# Nanobody mutants against a putative endonuclease

The target is a putative endonuclease from Marinoscillum furvescens.

Target sequence: MKGGYVYIITNKNNTVLYTGVTSNLYARINQHRDGVNPGFTKRYNCKKLVYWEFLETITSAIHREKRLKKYTRLMKENLINQMNPEWDDLYDSIEEMQ

Starting nanobody, numbered sequentially along the chain: QVQLVESGGGLVQAGGSLRLSCAASGYTYGIRAMGWFRQAPGKEREGVAAMAVGTGSALYADSVKGRFTISRDKGKNTVYLQMDSLKPEDTATYYCAAFGKSEGGSLKYHWGQGTQVTVSS

Modelled complex:
Amino acid sequence: MKGGYVYIITNKNNTVLYTGVTSNLYARINQHRDGVNPGFTKRYNCKKLVYWEFLETITSAIHREKRLKKYTRLMKENLINQMNPEWDDLYDSIEEMQ
Amino acid sequence: QVQLVESGGGLVQAGGSLRLSCAASGYTYGIRAMGWFRQAPGKEREGVAAMAVGTGSALYADSVKGRFTISRDKGKNTVYLQMDSLKPEDTATYYCAAFGKSEGGSLKYHWGQGTQVTVSS
């Protein structure tokens, strides 16, 4: 299904949060899990998917992602807790979508 | 406990329409998204349409965009798929899916049993 996905990944200890946007959530999360992209998520080993949402277009998702990047840590935690209060890795659930 | 009940499948001629319904019950801890997947014999299951419950945002597979419309009842865990301009290629078992948490379980997709849609030429 085509559209836009906004997501939050974290390290295993839940101490570092990264917000991203993609047109293909499964492929993007696999890239993070494989550690192939240089930068923040590789440096801090962010591989656990703890939040995602979708919007009709990638443009809308980019706007949403920009807003989420301005959230405080507490605001992001509240968002995660509404969807995923146990902070489970949601990777297996998005893999089922393929 | 958790149940997804599909209805509305059947046999229709090409160019016709069907409306699928899916009612979710036993979910007391939040459904975040609901949607429809399909699987034709000998093919992998593919996503057809999905709706985020909170925002109402909808996604469609390219093959159905403009022909299928996903919608939901406000305040209920029921989602619909209006299928117009049906083609023989749309013939498949259609599964309702809900992304949510059951009592005592993890956040995951839950699946219905499926309803058959057959589009004749």

Every structure and binding effect described here is a computational prediction, not a measurement.

## 1. A58T

The first mutant replaces A58 in the nanobody's CDR2 with threonine. The baseline, meaning the best design so far, is the starting sequence, and it has no reliable docking position from which to read contacts. The mutation is disfavored by the calculation. The mutant's placement is also uncertain, so there is no structural explanation to offer.

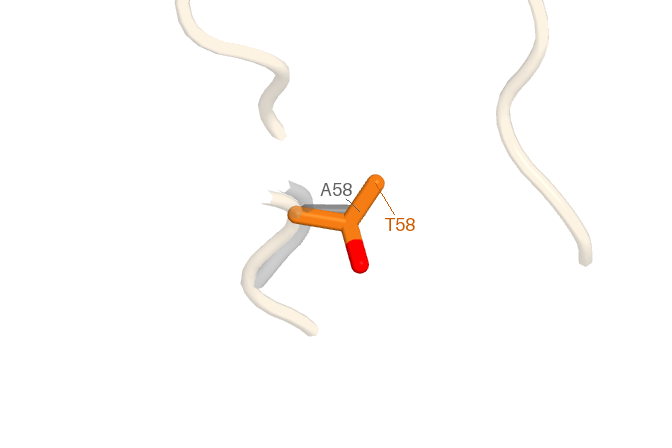
A58T, with no target residue near enough to draw; close-ups show the old side chain in gray, the new one in orange and target residues in blue. Throughout, dashed lines are the polar contacts of just the one model drawn; only those that persist from model to model count as bonds in the text.

## 2. L59M

Next door in CDR2, L59, which has no dependable contacts, becomes the longer, more flexible methionine. Predicted affinity decreases. The binding mode remains unresolved, and we keep leucine.

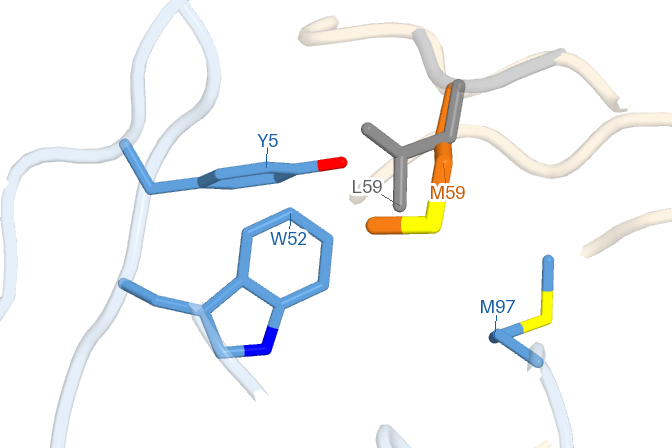
L59M with target Y5, W52 and M97, the old binder overlaid on the new pose.

## 3. A52V, S106R, L107D and Y109A

This mutant combines A52V in CDR2 with S106R, L107D and Y109A in CDR3, all at positions with no known partners. The set is computed to be unfavorable. It trades away large hydrophobic side chains and introduces charges, but without a credible complex we cannot single out a cause.

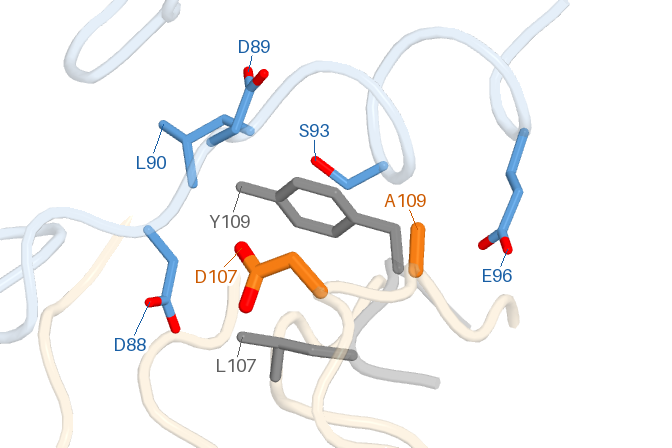
L107D and Y109A with target D88, D89, L90, S93 and E96.

## 4. Y109R

Here CDR3 residue Y109, still without an assignable contact, changes alone to arginine, swapping an aromatic ring for a positive charge. The calculation disfavors it. No convincing docking emerges to show why.

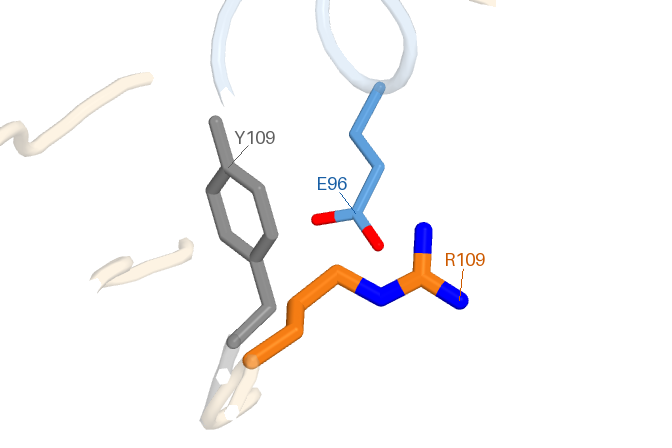
Y109R with target E96, the old binder overlaid on the new pose.

## 5. A52L

A52L adds hydrophobic bulk to CDR2, where the alanine has no established partner. Predicted affinity goes down. The leucine cannot be placed reliably against the target either, and the starting sequence remains the baseline.

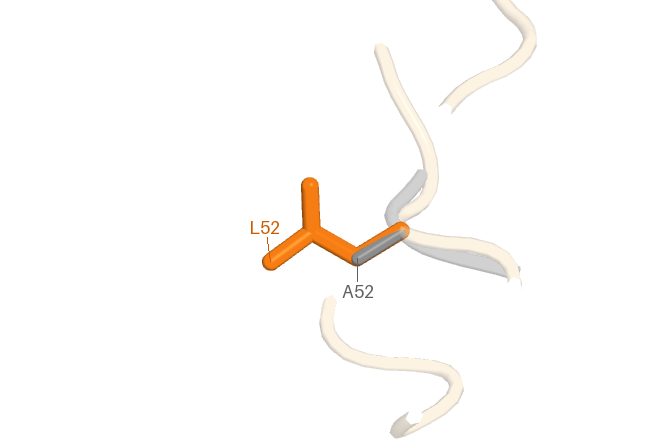
A52L, with no target residue close enough to appear.

## 6. R32M

In CDR1, R32M removes a charge while keeping a long side chain; what the arginine touches is unknown. This mutation is computed to be unfavorable. The complex is still ill-defined, so all we learn is that a neutral methionine here is not enough.

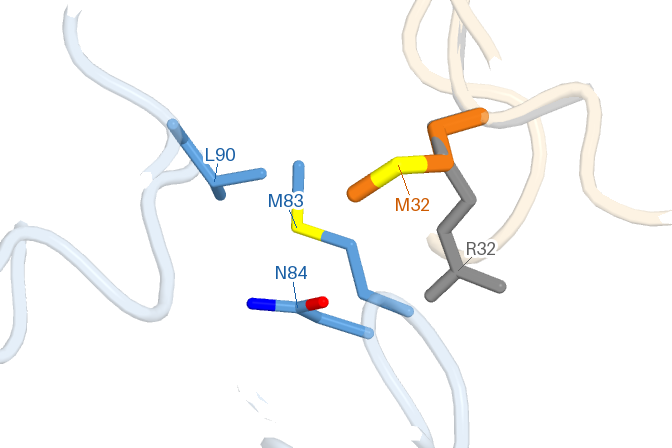
R32M with target M83, N84 and L90, the old binder overlaid on the new pose.

## 7. R32W, A52N, G54T and Y109F

Now all three loops change: R32W in CDR1, A52N and G54T in CDR2, and Y109F in CDR3. None of the old residues has a defined contact. The combination is favored by the calculation and becomes the baseline.

We now have an interface to read. The nanobody's W32 rests on target M83, its N52 lies against target F54, and its F109 meets target S93, E96 and M97. Its T54 makes no persistent contact. Aromatic rings pair well with methionine, so the tryptophan and phenylalanine plausibly anchor the complex, but the gain belongs to the four mutations together.

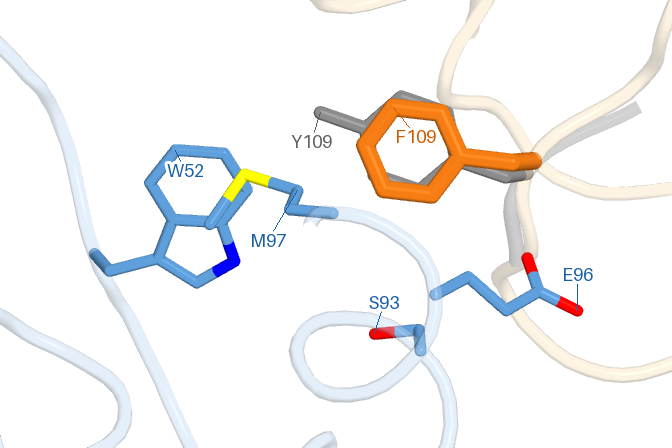
Y109F with target W52, S93, E96 and M97.

## 8. L59Y

In this baseline, CDR2 residue L59 sits against target M1, F54 and E56, and the mutant puts tyrosine in its place. Predicted affinity decreases sharply. The model no longer finds a trustworthy binding mode. Leucine probably fits a confined space between the target's N-terminus and the strand carrying F54, where a long, rigid ring and its hydroxyl are hard to accommodate.

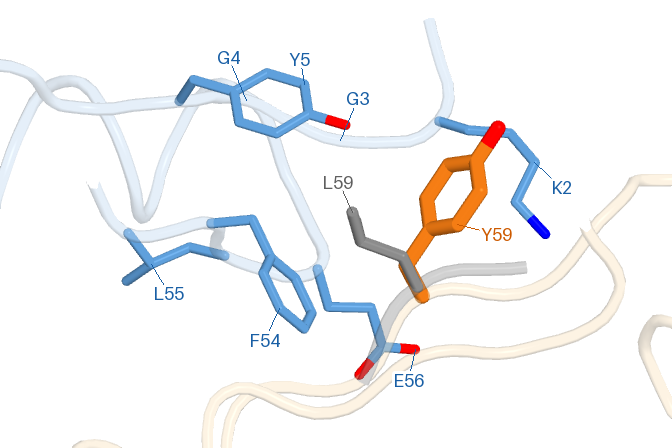
L59Y with target K2, G3, Y5, F54, L55 and E56.

## 9. S106R

CDR3 residue S106, which only grazes target D88, becomes arginine. The mutation is computed to be favorable, and we carry it forward.

The arginine also just brushes D88, with no salt bridge. Elsewhere, nanobody framework residue Y60 gains a main-chain hydrogen bond with the backbone of target K2. The local contacts do not explain the gain, although longer-range attraction to the target's acidic D88, D89 and D92 is a reasonable guess. S106R was also part of mutant 3, so a disfavored set can contain a mutation that helps in another setting.

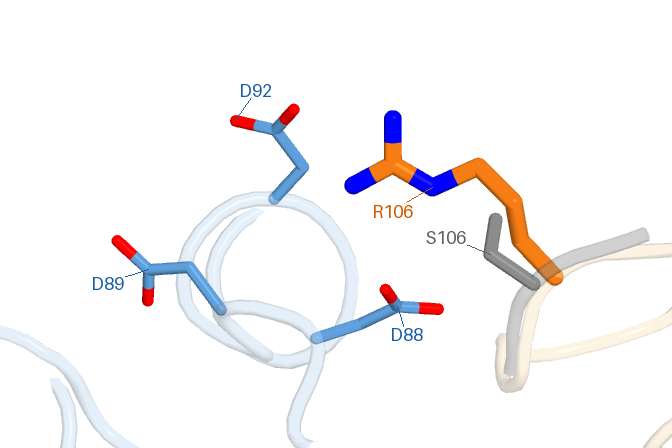
S106R with target D88, D89 and D92.

## 10. K108H

K108H puts a shorter, mostly neutral side chain at a CDR3 position in marginal contact with target S93. Predicted affinity is essentially unchanged, so lysine stays. Histidine makes the same glancing contact, as one might expect at the edge of an interface. The backbone bond between nanobody Y60 and target K2 disappears with no evident cost, which cautions against crediting it for the previous result.

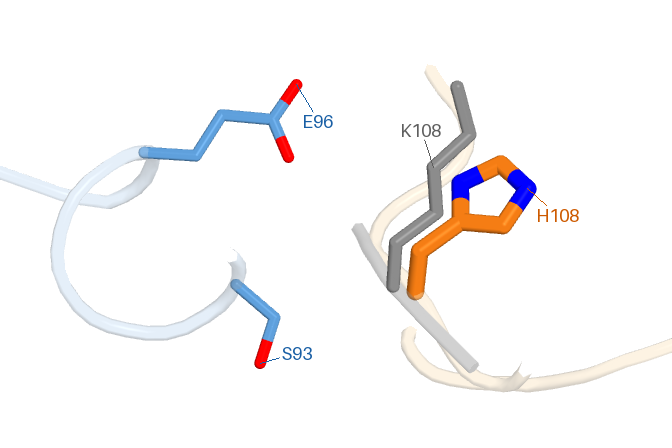
K108H with target S93 and E96.

## 11. N52S

The nanobody's N52, lying against target F54 from CDR2, is shortened to serine. The calculation favors this mutant, and it becomes the baseline.

Serine keeps the contact with F54. Nanobody W32 loses its contact with target Q82, and nanobody A50 its contact with target F54, so added contact is not the explanation. Perhaps a compact polar residue sits more easily beside the ring than an amide does. That would fit the earlier result with bulky leucine, though leucine was tried in a poorly docked background.

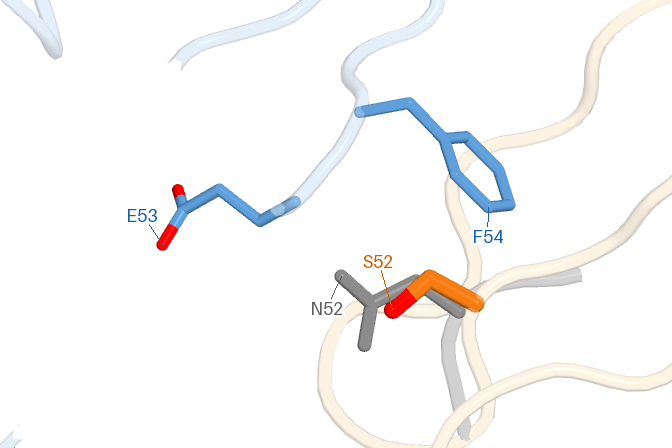
N52S with target E53 and F54.

## 12. F109H

F109 in CDR3 now contacts target W52, S93 and M97, and this mutant substitutes histidine. Predicted affinity decreases, and phenylalanine is retained. Histidine forms a hydrogen bond to the backbone of target S93 and still touches M97, but it loses W52. The likely lesson is that a nonpolar ring against tryptophan and methionine is worth more here than a hydrogen bond from a smaller, more polar one.

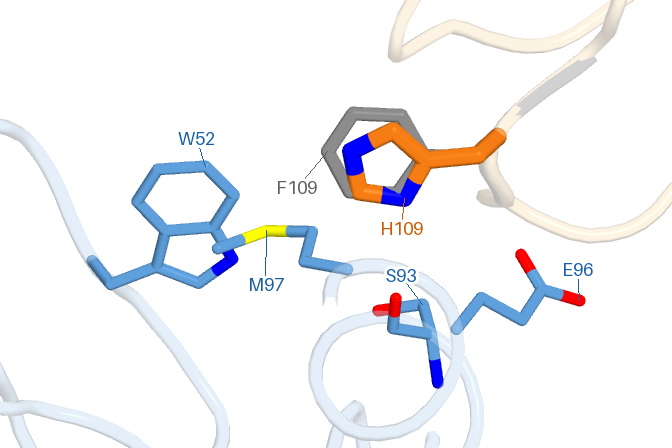
F109H with target W52, S93, E96 and M97.

## 13. L59Y

L59Y is tried on the baseline that now includes R106 and S52, where the leucine nestles among target M1, Y5, F54 and E56. The mutation is strongly disfavored by the calculation. As in mutant 8, the docking becomes unreliable. Seeing this in both backgrounds supports the inference that the site needs leucine's size and branched shape, rather than just a large hydrophobic group.

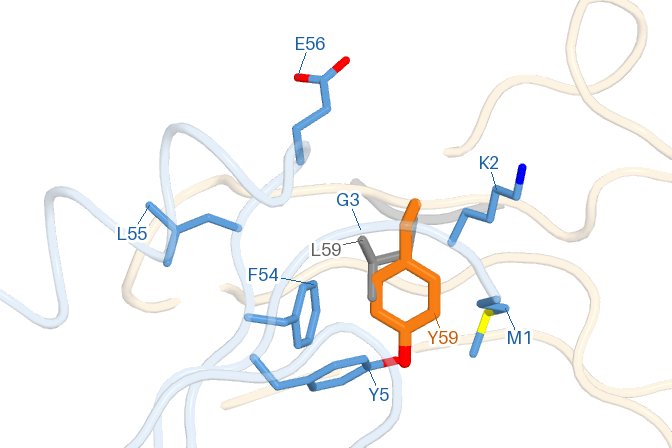
L59Y with target M1, K2, G3, Y5, F54, L55 and E56.

## 14. A33W

CDR1 residue A33 touches target F54 with its methyl group, and A33W replaces that with an indole. The change is computed to be unfavorable, so alanine stays.

The tryptophan reaches target W52, F54 and M97, and nanobody A50 regains target F54, but nanobody S57 comes away from target L55. The large ring may wedge the surfaces apart and shift CDR2. Touching more hydrophobic residues does not necessarily make a better fit.

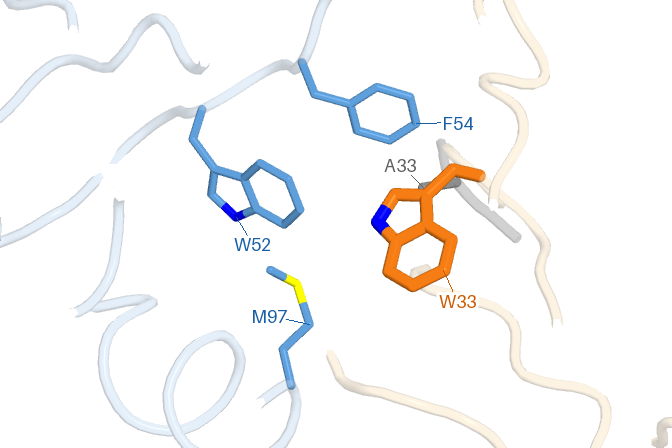
A33W with target W52, F54 and M97.

## 15. W32F, A58T, L107K and F109Y

This mutant carries W32F in CDR1, A58T in CDR2, and L107K and F109Y in CDR3. In the baseline, W32 leans on target M83, and A58 skims target E56. L107 lies against target M83, N84 and L90, while F109 covers target W52, S93 and M97. Predicted affinity falls steeply.

No dependable complex remains. The set shrinks an aromatic ring, puts a charge on a largely hydrophobic patch and restores the hydroxyl at position 109. Any of these could plausibly disturb the interface, and this mutant cannot separate them.

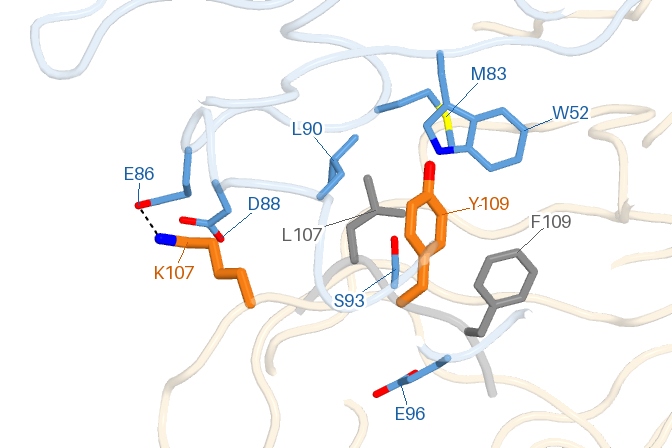
F109Y and L107K with target W52, M83, E86, D88, L90, S93 and E96.

## 16. A58T

A58T now comes alone, at the CDR2 position where alanine makes only slight contact with target E56. Predicted affinity increases, and threonine joins the baseline.

T58 forms a hydrogen bond to E56, a likely source of the gain, since a small hydroxyl-bearing residue suits an acidic neighbor. The same mutation was disfavored in mutant 1, presumably because such a bond helps only once the rest of the interface holds the partners in place. It also looks an unlikely cause of the drop in mutant 15.

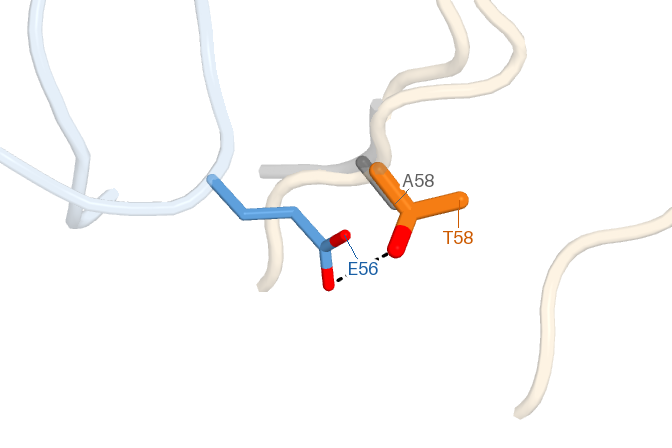
A58T with target E56.

## 17. L107Y

L107, the CDR3 residue against target M83, N84 and L90, becomes tyrosine. The calculation shows no clear preference, and leucine is kept.

Tyrosine hydrogen-bonds to the backbone of target M83 and contacts N84, D88 and L90, while nanobody W32 picks up target Y51, W52 and L90. Against that, nanobody Y29 and R45 lose their hydrogen bonds to the backbones of target Q82 and E96, respectively, and nanobody F37 leaves target M97. The gains and losses appear to cancel.

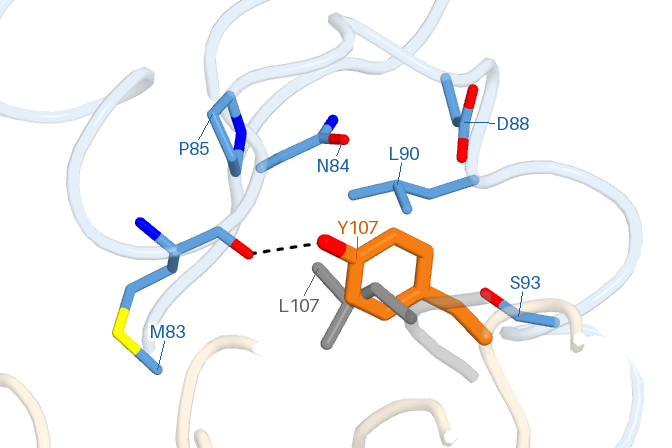
L107Y with target M83, N84, P85, D88, L90 and S93.

## The resulting design

The best design overall is mutant 16, which differs from the start by R32W, A52S, G54T, A58T, S106R and Y109F. It is strongly favored over the starting nanobody by the calculation, and its interface is modelled with confidence.

Final sequence: QVQLVESGGGLVQAGGSLRLSCAASGYTYGIWAMGWFRQAPGKEREGVAAMSVTTGSTLYADSVKGRFTISRDKGKNTVYLQMDSLKPEDTATYYCAAFGKSEGGRLKFHWGQGTQVTVSS

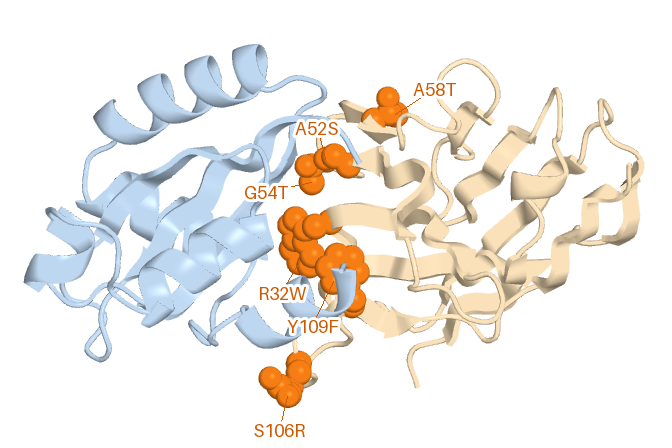
The whole final complex, with the target in pale blue, the nanobody in pale orange and the side chains that differ from the start as orange spheres.

## What this target wants from a binder

The predictions favor hydrophobic cover over target W52, M83, L90 and M97, supplied by nanobody W32, F37, F99, L107 and F109. Position 109 does best with phenylalanine among the residues tried, while 107 accepts leucine or tyrosine. Tryptophan at 32 fits this picture, though it was never tested alone.

Around target F54, the predictions favor a close fit: alanine at nanobody position 33, serine at 52 and leucine at 59. At the margins they favor threonine at 58, bonding to target E56, and arginine at 106, near target D88.

Other polar contacts appear in the model but were not probed by mutation. Nanobody Y29 bonds to the backbone of target N81 and Q82, nanobody R45 and W111 bond to target E96, and nanobody Y60 and D62 hold target K2 through a backbone bond and a salt bridge, respectively.

The calculation argues above all against tyrosine at 59, and also against tryptophan at 33 and histidine at 109. Charged residues at 107 are suspect, although they appeared only in combinations. Extra bulk or an extra hydrogen bond seems to pay only when the existing hydrophobic fit survives.